Antibody Fv designs against bacterial glutaredoxin

The target is a bacterial glutaredoxin: MLKIEIYTKKTCPYCHQAKDFLNKKGVAFQEISIDNSKIKRQEMIERAGSKTVPQIFINDKPIGGYDDLLSLDNQKKLNTFGL

The starting Fv, with VH and VL each numbered sequentially: VH: EVQLVESGGGLVQPGGSLRLSCAASGFTFSDSEMNWVRQAPGKGLEWVGEIYDKIDSYTTHYAESVKGRFTISRDDSKNSLYLQMNSLKTEDTAVYYCARLESWPFLLPNPDEYKEPWGQGTTVTVSS VL: DIVMTQTPLSLSVTPGQPASISCKSSQSLVTFFGRIQLNWVLQKPGQSPQRLIYEASNRDSGVPDRFSGSGSGTDFTLKISRVEAEDVGVYYCMQNLEDITFGQGTKLEIK

Co-folded model of the target and the binder:
């Protein structure tokens, strides 16, 4: 029961790349758009400590953005999060 | 010294247009969430709108009372904030302040020493 | 919009006496991780507004310790333990959880 959440904006190329990566891994994820929600934006900032998108969480643990996701994959550490 | 200076206020007829400017200095303007707040004569403070920084694609939000008539913009290379006011009404008569009002001050290095600067205001009078 | 309601709208206080201002919001101002998006702002006569208290209870640098803020959820209070002449002005509560809204203001005068 892997819980993956990703905060996104519509005009965010790295958000598309992060979703494509997760889709290629065959995992389900919940997309949380901040485009029309000041509350969701503040929620993301509070959880992540960052204003940038994407922000990725696996089982409520902050992973960071797309570059951080790729870095974990390159280090063979994604399986420690159940991926 | 942190400073915000508004300009462009004046007398305008109902239905007219006016453009306000706000010059910023003494802080990193390009990283700041900027706001316009107004105060009608003898009345309280009313938020007009905000503009985020480049990371947030300069997203804007407006109070319902001005939506569709006012447009906020910024030029980070000039450390300047703007308010374009169209279709002005007599109820838009106010002192207009620019202010740095961050939605999440936790990200700032010293939140208890961070000042939310306000300009001295510029007066807009909408009258026949 | 989040409605901010201040009481009283006017105070007349003898110097050295306490003052208390209430602010109520139409919905909770507590964020996902429990921070409180409620500020107190003071506008002294003839001056621009300046922040006094942030996150309900934290004094900005240079604000005297006779000022204290308290509250959570929807009910907030600003207290001045001993009012001084320089405290005159209009006090606003302000929320920044959603699009910013202010209370109506409380005018503090010296009796």
């Amino acid at each position: 029961m892997l819980k993956i959440e990703i905060y996104t904006k519509k005009t965010c190329p790295y958000c598309h790349q992060a979703k494509d990566f997760l889709n290629k891994k065959g995992v389900a994820f919940q997309e949380i758009s901040i485009d029309n929600s000041k509350i969701k934006r503040q929620e993301m900032i509070e959880r992540a400590g960052s204003k940038t998108v994407p922000q990725i969480f696996i089982n409520d643990k902050p992973i960071g953005g797309y570059d951080d996701l790729l870095s974990l994959d390159n280090q063979k550490k994604l399986n420690t999060f159940g991926l | 010294e942190v400073q915000l200076v508004e300009s462009g206020g004046g007398l305008v007829q109902p239905g007219g247009s006016l453009r306000l400017s706000c010059a910023a200095s003494g802080f990193t303007f390009s990283d700041s969430e900027m706001n316009w707040v107004r105060q009608a004569p003898g009345k309280g403070l009313e938020w007009v709108g905000e503009i985020y920084d480049k990371i947030d694609s300069y997203t804007t939000h407006y109070a319902e009372s001005v939506k569709g008539r006012f447009t906020i913009s910024r030029d980070d290379s000039k450390n300047s904030l703007y308010l374009q006011m169209n279709s002005l009404k007599t109820e838009d008569t106010a002192v207009y302040y620019c202010a740095r009002l961050e939605s999440w001050p936790f990200l700032l290095p010293n939140p208890d020493e961070y000042k939310e600067p306000w300009g001295q205001g510029t007066t807009v009078t909408v009258s026949s | 919009d989040i409605v901010m309601t201040q009481t009283p709208l006017s105070l007349s206080v003898t110097p050295g006496q306490p003052a208390s201002i209430s602010c109520k919001s139409s919905q909770s101002l507590v964020t996902f991780f429990g921070r409180i998006q409620l500020n107190w702002v003071l506008q002294k006569p003839g001056q621009s507004p300046q922040r006094l208290i942030y996150e309900a209870s934290n004094r900005d640098s240079g604000v005297p310790d006779r000022f204290s803020g308290s509250g959570s959820g929807t009910d907030f209070t600003l207290k001045i333990s001993r009012v001084e002449a320089e405290d005159v002005g209009v006090y606003y509560c302000m929320q920044n959880l959603e699009d910013i809204t202010f209370g109506q203001g409380t005018k503090l005068e010296i009796k």

All structures and binding effects here are computed, not measured.

1. Carrying VH tyrosine 52 to phenylalanine and VL leucine 97 to aspartate, the binder is predicted to bind far worse than the starting baseline. VH Tyr52 originally rests against target Arg41, while VL Leu97 grazes target Gln42. The variant cannot be placed reliably, so contacts cannot say whether the missing hydroxyl or the new charge is responsible.

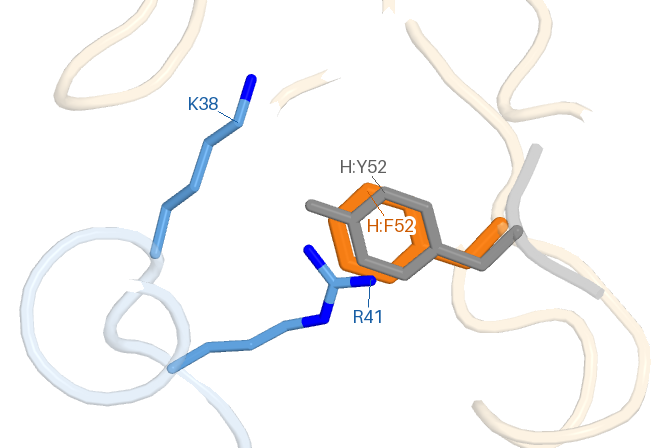
VH tyrosine 52 to phenylalanine, with the old side chain gray, the new one orange, and target Lys38 and Arg41 blue. Only one of the repeated predictions is pictured each time, with dashes for its possible hydrogen bonds; the discussion ignores those that don't recur across predictions.

2. Summary for VH glutamate 33 to lysine and VH aspartate 56 to tyrosine: a predicted setback. Both acids form salt bridges with target Arg41, and VH Glu33 also reaches target Lys51. No dependable pose emerges, but removing one negative charge and reversing another probably suits this basic patch poorly.

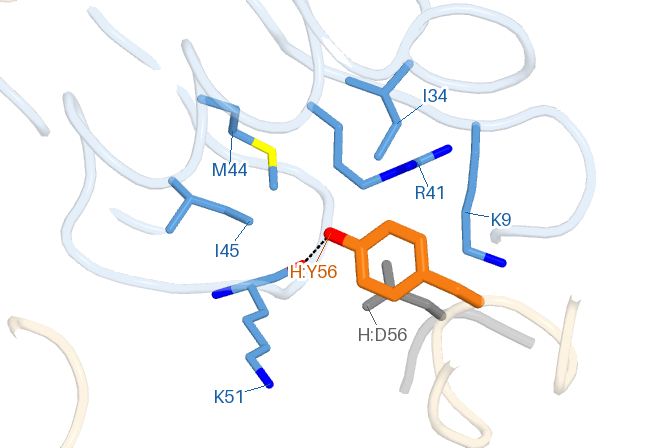
VH aspartate 56 to tyrosine, near target Lys9, Arg41 and Lys51.

3. With VH glutamate 50 to leucine and VH tyrosine 52 to glutamate, computed affinity falls far below the baseline. The original residues pair with target Lys38 and lean on target Arg41, respectively. The new arrangement is uncertain, though losing a salt bridge and an aromatic surface is a plausible cost.

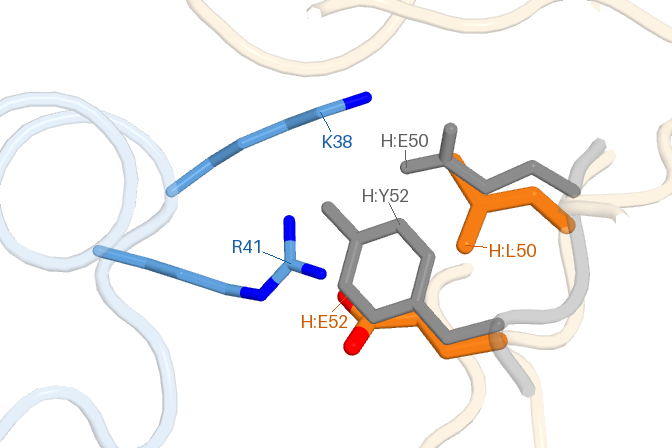
VH glutamate 50 to leucine and tyrosine 52 to glutamate, beside target Lys38 and Arg41.

4. Following VH tryptophan 104 to tyrosine and VL phenylalanine 33 to methionine, the modelled complex shows improved binding. The smaller CDR-H3 ring keeps target Ile45 and trades Glu46 for Lys51, which VH Leu107 stops touching. VL Met33 preserves the packing against target Glu46 and Arg47 and the backbone hydrogen bond to Glu46. Either mutation may improve the fit, and both enter the baseline.

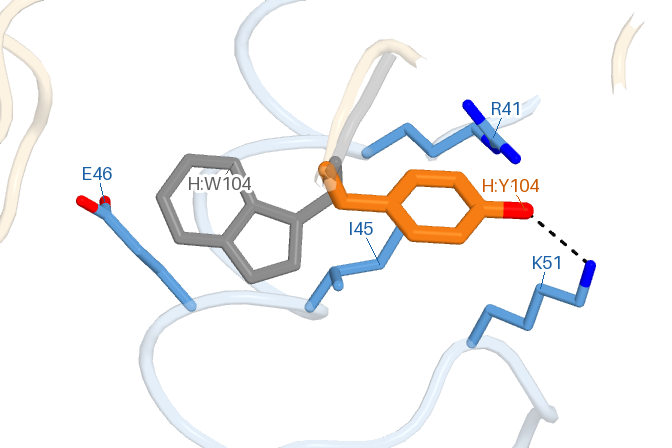
VH tryptophan 104 to tyrosine, among target Ile45, Glu46 and Lys51.

5. In silico, VH glutamate 33 to leucine and VL threonine 31 to valine should sharply lower affinity. Neither hydrocarbon side chain can reproduce its predecessor's polar contact: a salt bridge to target Arg41 and a hydrogen bond to target Glu46, respectively. That may explain the drop, although there is no trustworthy pose to check.

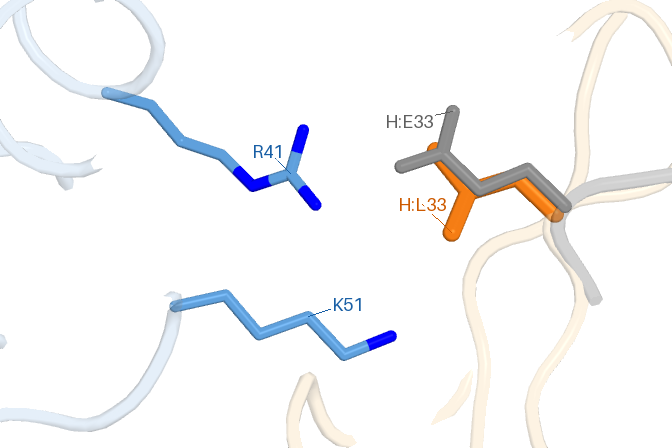
VH glutamate 33 to leucine, overlaid on the earlier design's pose beside target Arg41 and Lys51.

6. Carrying VH leucine 107 to asparagine and VL phenylalanine 32 to lysine, the binder is expected to bind worse than the baseline. VH Asn107 gives up target Ile45 and only brushes Gly49. VL Lys32 gains a salt bridge to target Glu43 but puts positive charge near Arg47, where the ring used to lie. Repulsion and lost packing probably outweigh the gain.

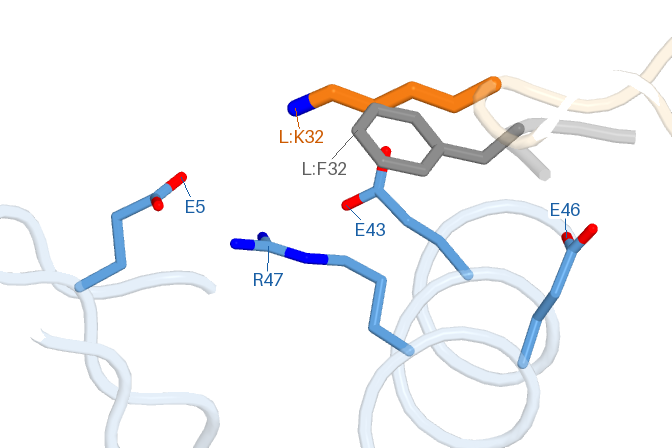
VL phenylalanine 32 to lysine, near target Glu43, Glu46 and Arg47.

7. Summary for VH tyrosine 104 to isoleucine and VL phenylalanine 32 to arginine: a large predicted setback. VH Ile104 keeps target Ile45 but exchanges Lys51 for Gln42. VL Arg32 pairs with target Glu43, yet approaches the like-charged Arg47 and loses the backbone hydrogen bond to Glu46. Both positions may prefer an aromatic ring.

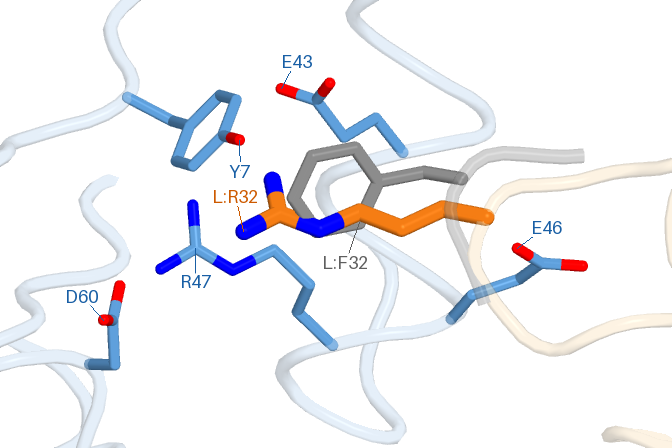
VL phenylalanine 32 to arginine, beside target Glu43, Glu46 and Arg47.

8. With VH serine 103 to leucine and VL threonine 31 to arginine, computed affinity decreases. Both larger side chains press against target Gln42, and the arginine replaces a hydrogen bond to target Glu46 with a salt bridge. Elsewhere, VH Tyr52 loses its hydrogen bond to target Arg41, while VH His61 and VL Asp99 release target Lys38. The extra bulk may shift the binder.

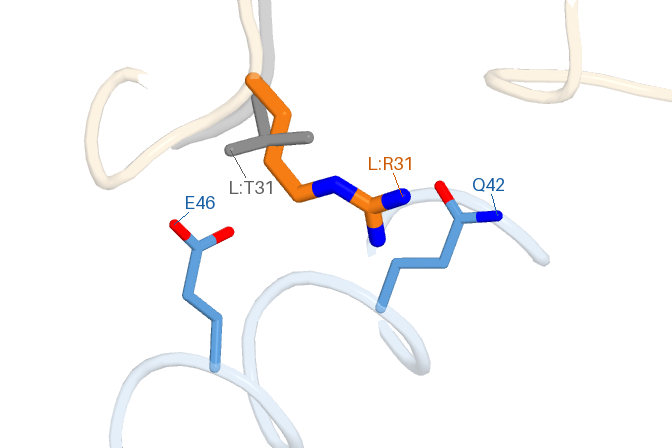
VL threonine 31 to arginine, with target Gln42 and Glu46.

9. Following VL methionine 33 to asparagine and VL glutamate 98 to glutamine, predicted binding is essentially unchanged. VL Asn33 leaves target Arg47 but adds a hydrogen bond to the backbone of Glu46. VL Gln98 only skims target Lys38 and Ile39, where glutamate made a backbone hydrogen bond and packed. Gains and losses seem to cancel, and the baseline stays.

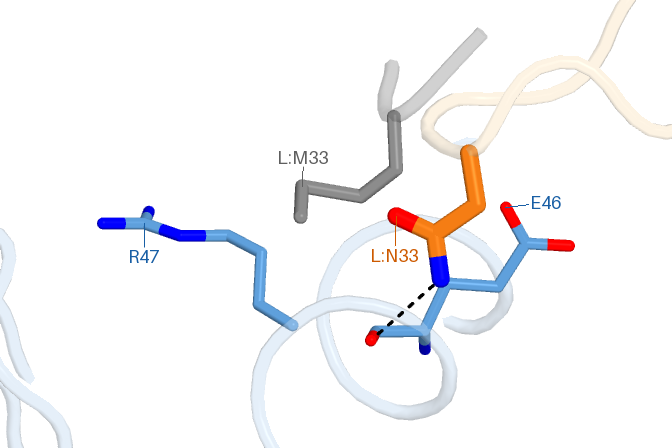
VL methionine 33 to asparagine, next to target Glu46 and Arg47.

10. In silico, VH tyrosine 104 to tryptophan and VL methionine 33 to tyrosine should lower affinity. VH Trp104 holds target Ile45 but not Lys51, while VL Tyr33 makes the same contacts as methionine. Together with design 4, this suggests that at least one of these positions prefers less bulk.

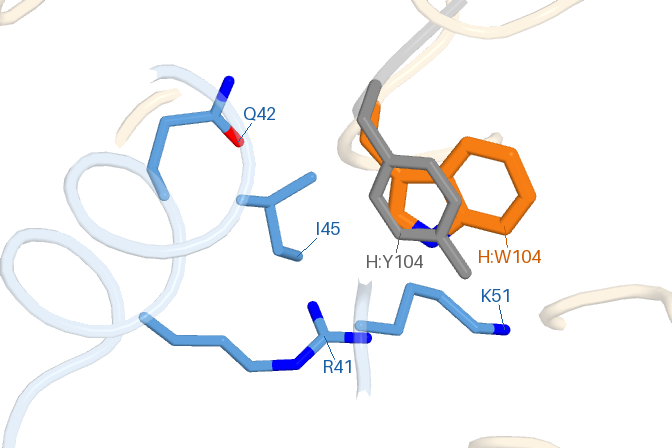
VH tyrosine 104 to tryptophan, near target Gln42, Ile45 and Lys51.

11. Carrying VL glutamine 37 to asparagine and VL leucine 97 to tyrosine, the binder is predicted to bind better. In CDR-L3, Tyr97 settles against target Ile39, which leucine hardly reached, while VL Asn37 remains at the fringe of target Gln42. VH Glu102 and Leu107 also pick up target Lys51. Covering the hydrophobic isoleucine plausibly helps, though its effect is not isolated. Both mutations join the baseline.

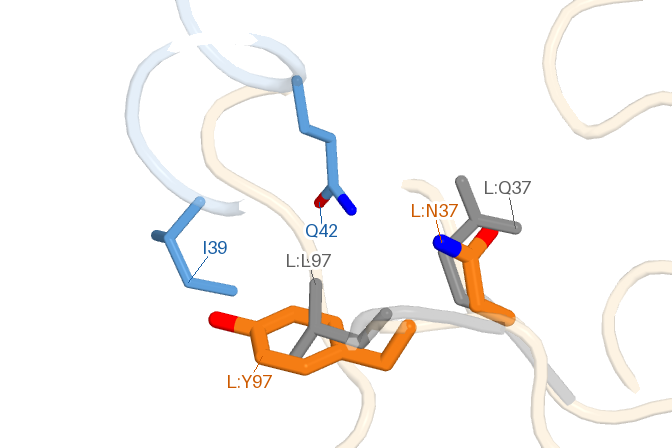
VL leucine 97 to tyrosine and glutamine 37 to asparagine, with target Ile39 and Gln42.

12. Summary for VL phenylalanine 32 to tryptophan and VL aspartate 99 to isoleucine: a computed setback. The larger ring keeps target Arg47 but moves its packing from Glu43 to Glu46. VL Ile99 cannot maintain the salt bridge to target Lys38, and VH Glu102 loses its own to target Lys51. The missing charge pairs may account for the decline.

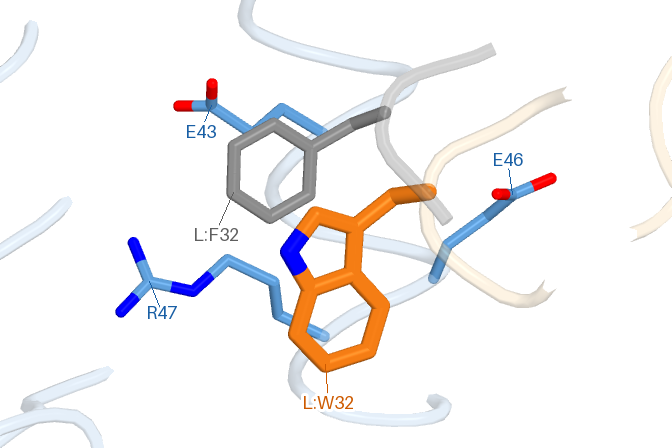
VL phenylalanine 32 to tryptophan, among target Glu43, Glu46 and Arg47.

13. With VL phenylalanine 32 to leucine and VL tyrosine 97 to arginine, predicted affinity drops. VL Leu32 still touches target Glu43 and Arg47 but lacks the backbone hydrogen bond to Glu46. VL Arg97 keeps target Ile39 and adds hydrogen bonding to Gln42. That apparently cannot offset salt bridges lost elsewhere, including VH Glu33 to target Lys51 and VL Arg35 to target Glu46.

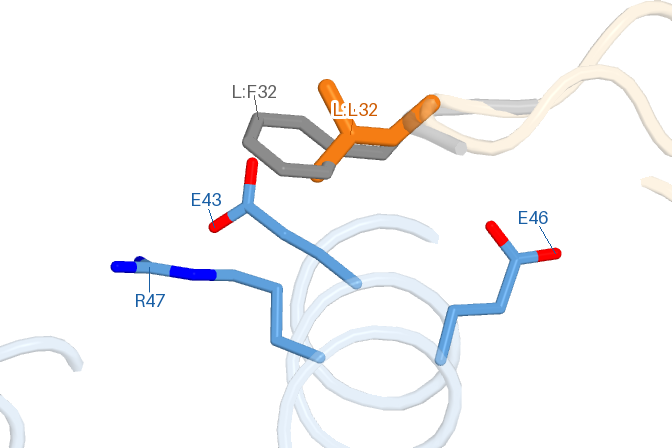
VL phenylalanine 32 to leucine, beside target Glu43, Glu46 and Arg47.

14. Following VH tyrosine 104 to phenylalanine and VH glutamate 116 to aspartate, the modelled complex shows improved binding. The ring lies against target Gln42 and Ile45 with or without its hydroxyl, and neither acid at VH 116 steadily touches the target. VH Glu102 even loses its salt bridge to target Lys51, so the contacts do not explain the gain. Both mutations pass into the baseline.

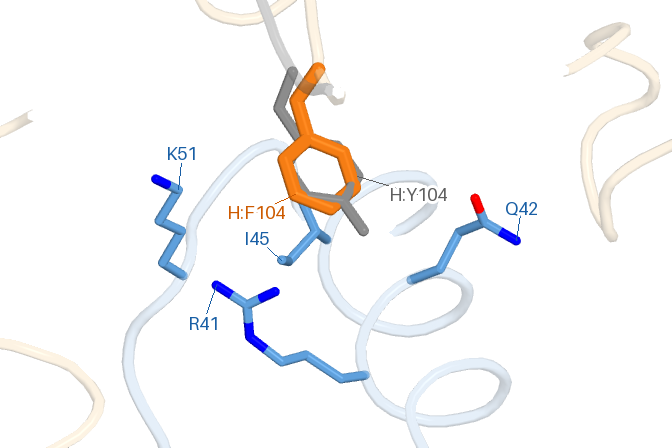
VH tyrosine 104 to phenylalanine, with target Gln42, Ile45 and Lys51.

15. In silico, VL phenylalanine 32 to glutamine and VL arginine 35 to leucine should greatly lower affinity. VL Gln32 retains only a glancing contact with target Glu43. VL Leu35 still touches target Glu46 but cannot pair with its charge, and the backbone hydrogen bonds from VL 32 and 33 disappear. CDR-L1 appears to lose much of its grip on the helix.

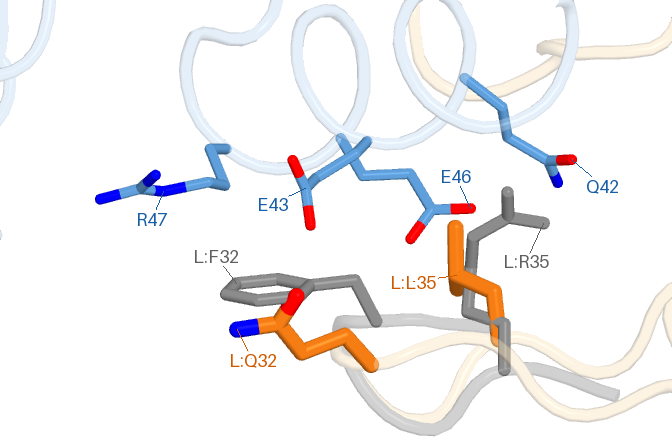
VL phenylalanine 32 to glutamine and arginine 35 to leucine, near target Glu43, Glu46 and Arg47.

16. Carrying VH phenylalanine 104 to histidine and VL arginine 35 to lysine, the binder is expected to bind worse. The more polar VH His104 keeps target Ile45 but leaves Gln42, and neighboring VH Phe106 and Leu107 lose packing. VL Lys35 remains positive yet forms no salt bridge with target Glu46, suggesting that arginine's reach or shape matters.

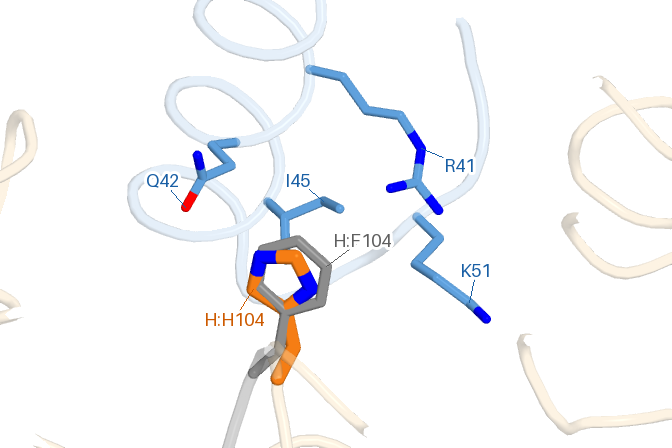
VH phenylalanine 104 to histidine, among target Gln42, Ile45 and Lys51.

Design 14 is the best overall, with predicted binding far better than the start: VH: EVQLVESGGGLVQPGGSLRLSCAASGFTFSDSEMNWVRQAPGKGLEWVGEIYDKIDSYTTHYAESVKGRFTISRDDSKNSLYLQMNSLKTEDTAVYYCARLESFPFLLPNPDEYKDPWGQGTTVTVSS VL: DIVMTQTPLSLSVTPGQPASISCKSSQSLVTFMGRINLNWVLQKPGQSPQRLIYEASNRDSGVPDRFSGSGSGTDFTLKISRVEAEDVGVYYCMQNYEDITFGQGTKLEIK

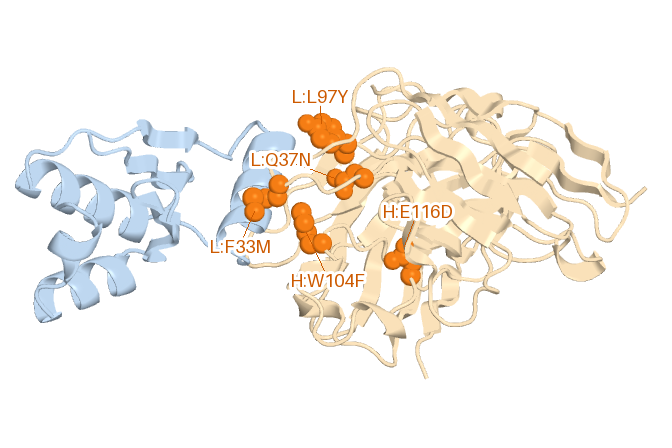
The final complex, with the target pale blue, the binder pale orange and side chains that differ from the start as orange spheres.

It differs from the start at VH Phe104 and Asp116 and VL Met33, Asn37 and Tyr97, and its interface is modelled with confidence. Because the mutations come in pairs, preferences at single positions are inferences.

The predictions favor acids facing the target's basic residues: VH Glu33, Asp53 and Asp56 around target Arg41 and Lys51, and VH Glu50 and VL Asp99 at target Lys38. VH Tyr52 adds packing and a hydrogen bond at target Arg41. They also favor hydrophobic cover, with VH Phe104, Phe106 and Leu107 over target Ile45, and VL Tyr97 on target Ile39.

In CDR-L1, the favored arrangement holds target Glu46 through VL Thr31, VL Arg35 and backbone hydrogen bonds, while VL Phe32 spans target Glu43 and Arg47. Every design replacing that phenylalanine fares worse. On these predictions, avoid stripping the acids that pair with target Lys38 and Arg41, placing positive charge beside target Arg47, or giving up established packing for a new salt bridge.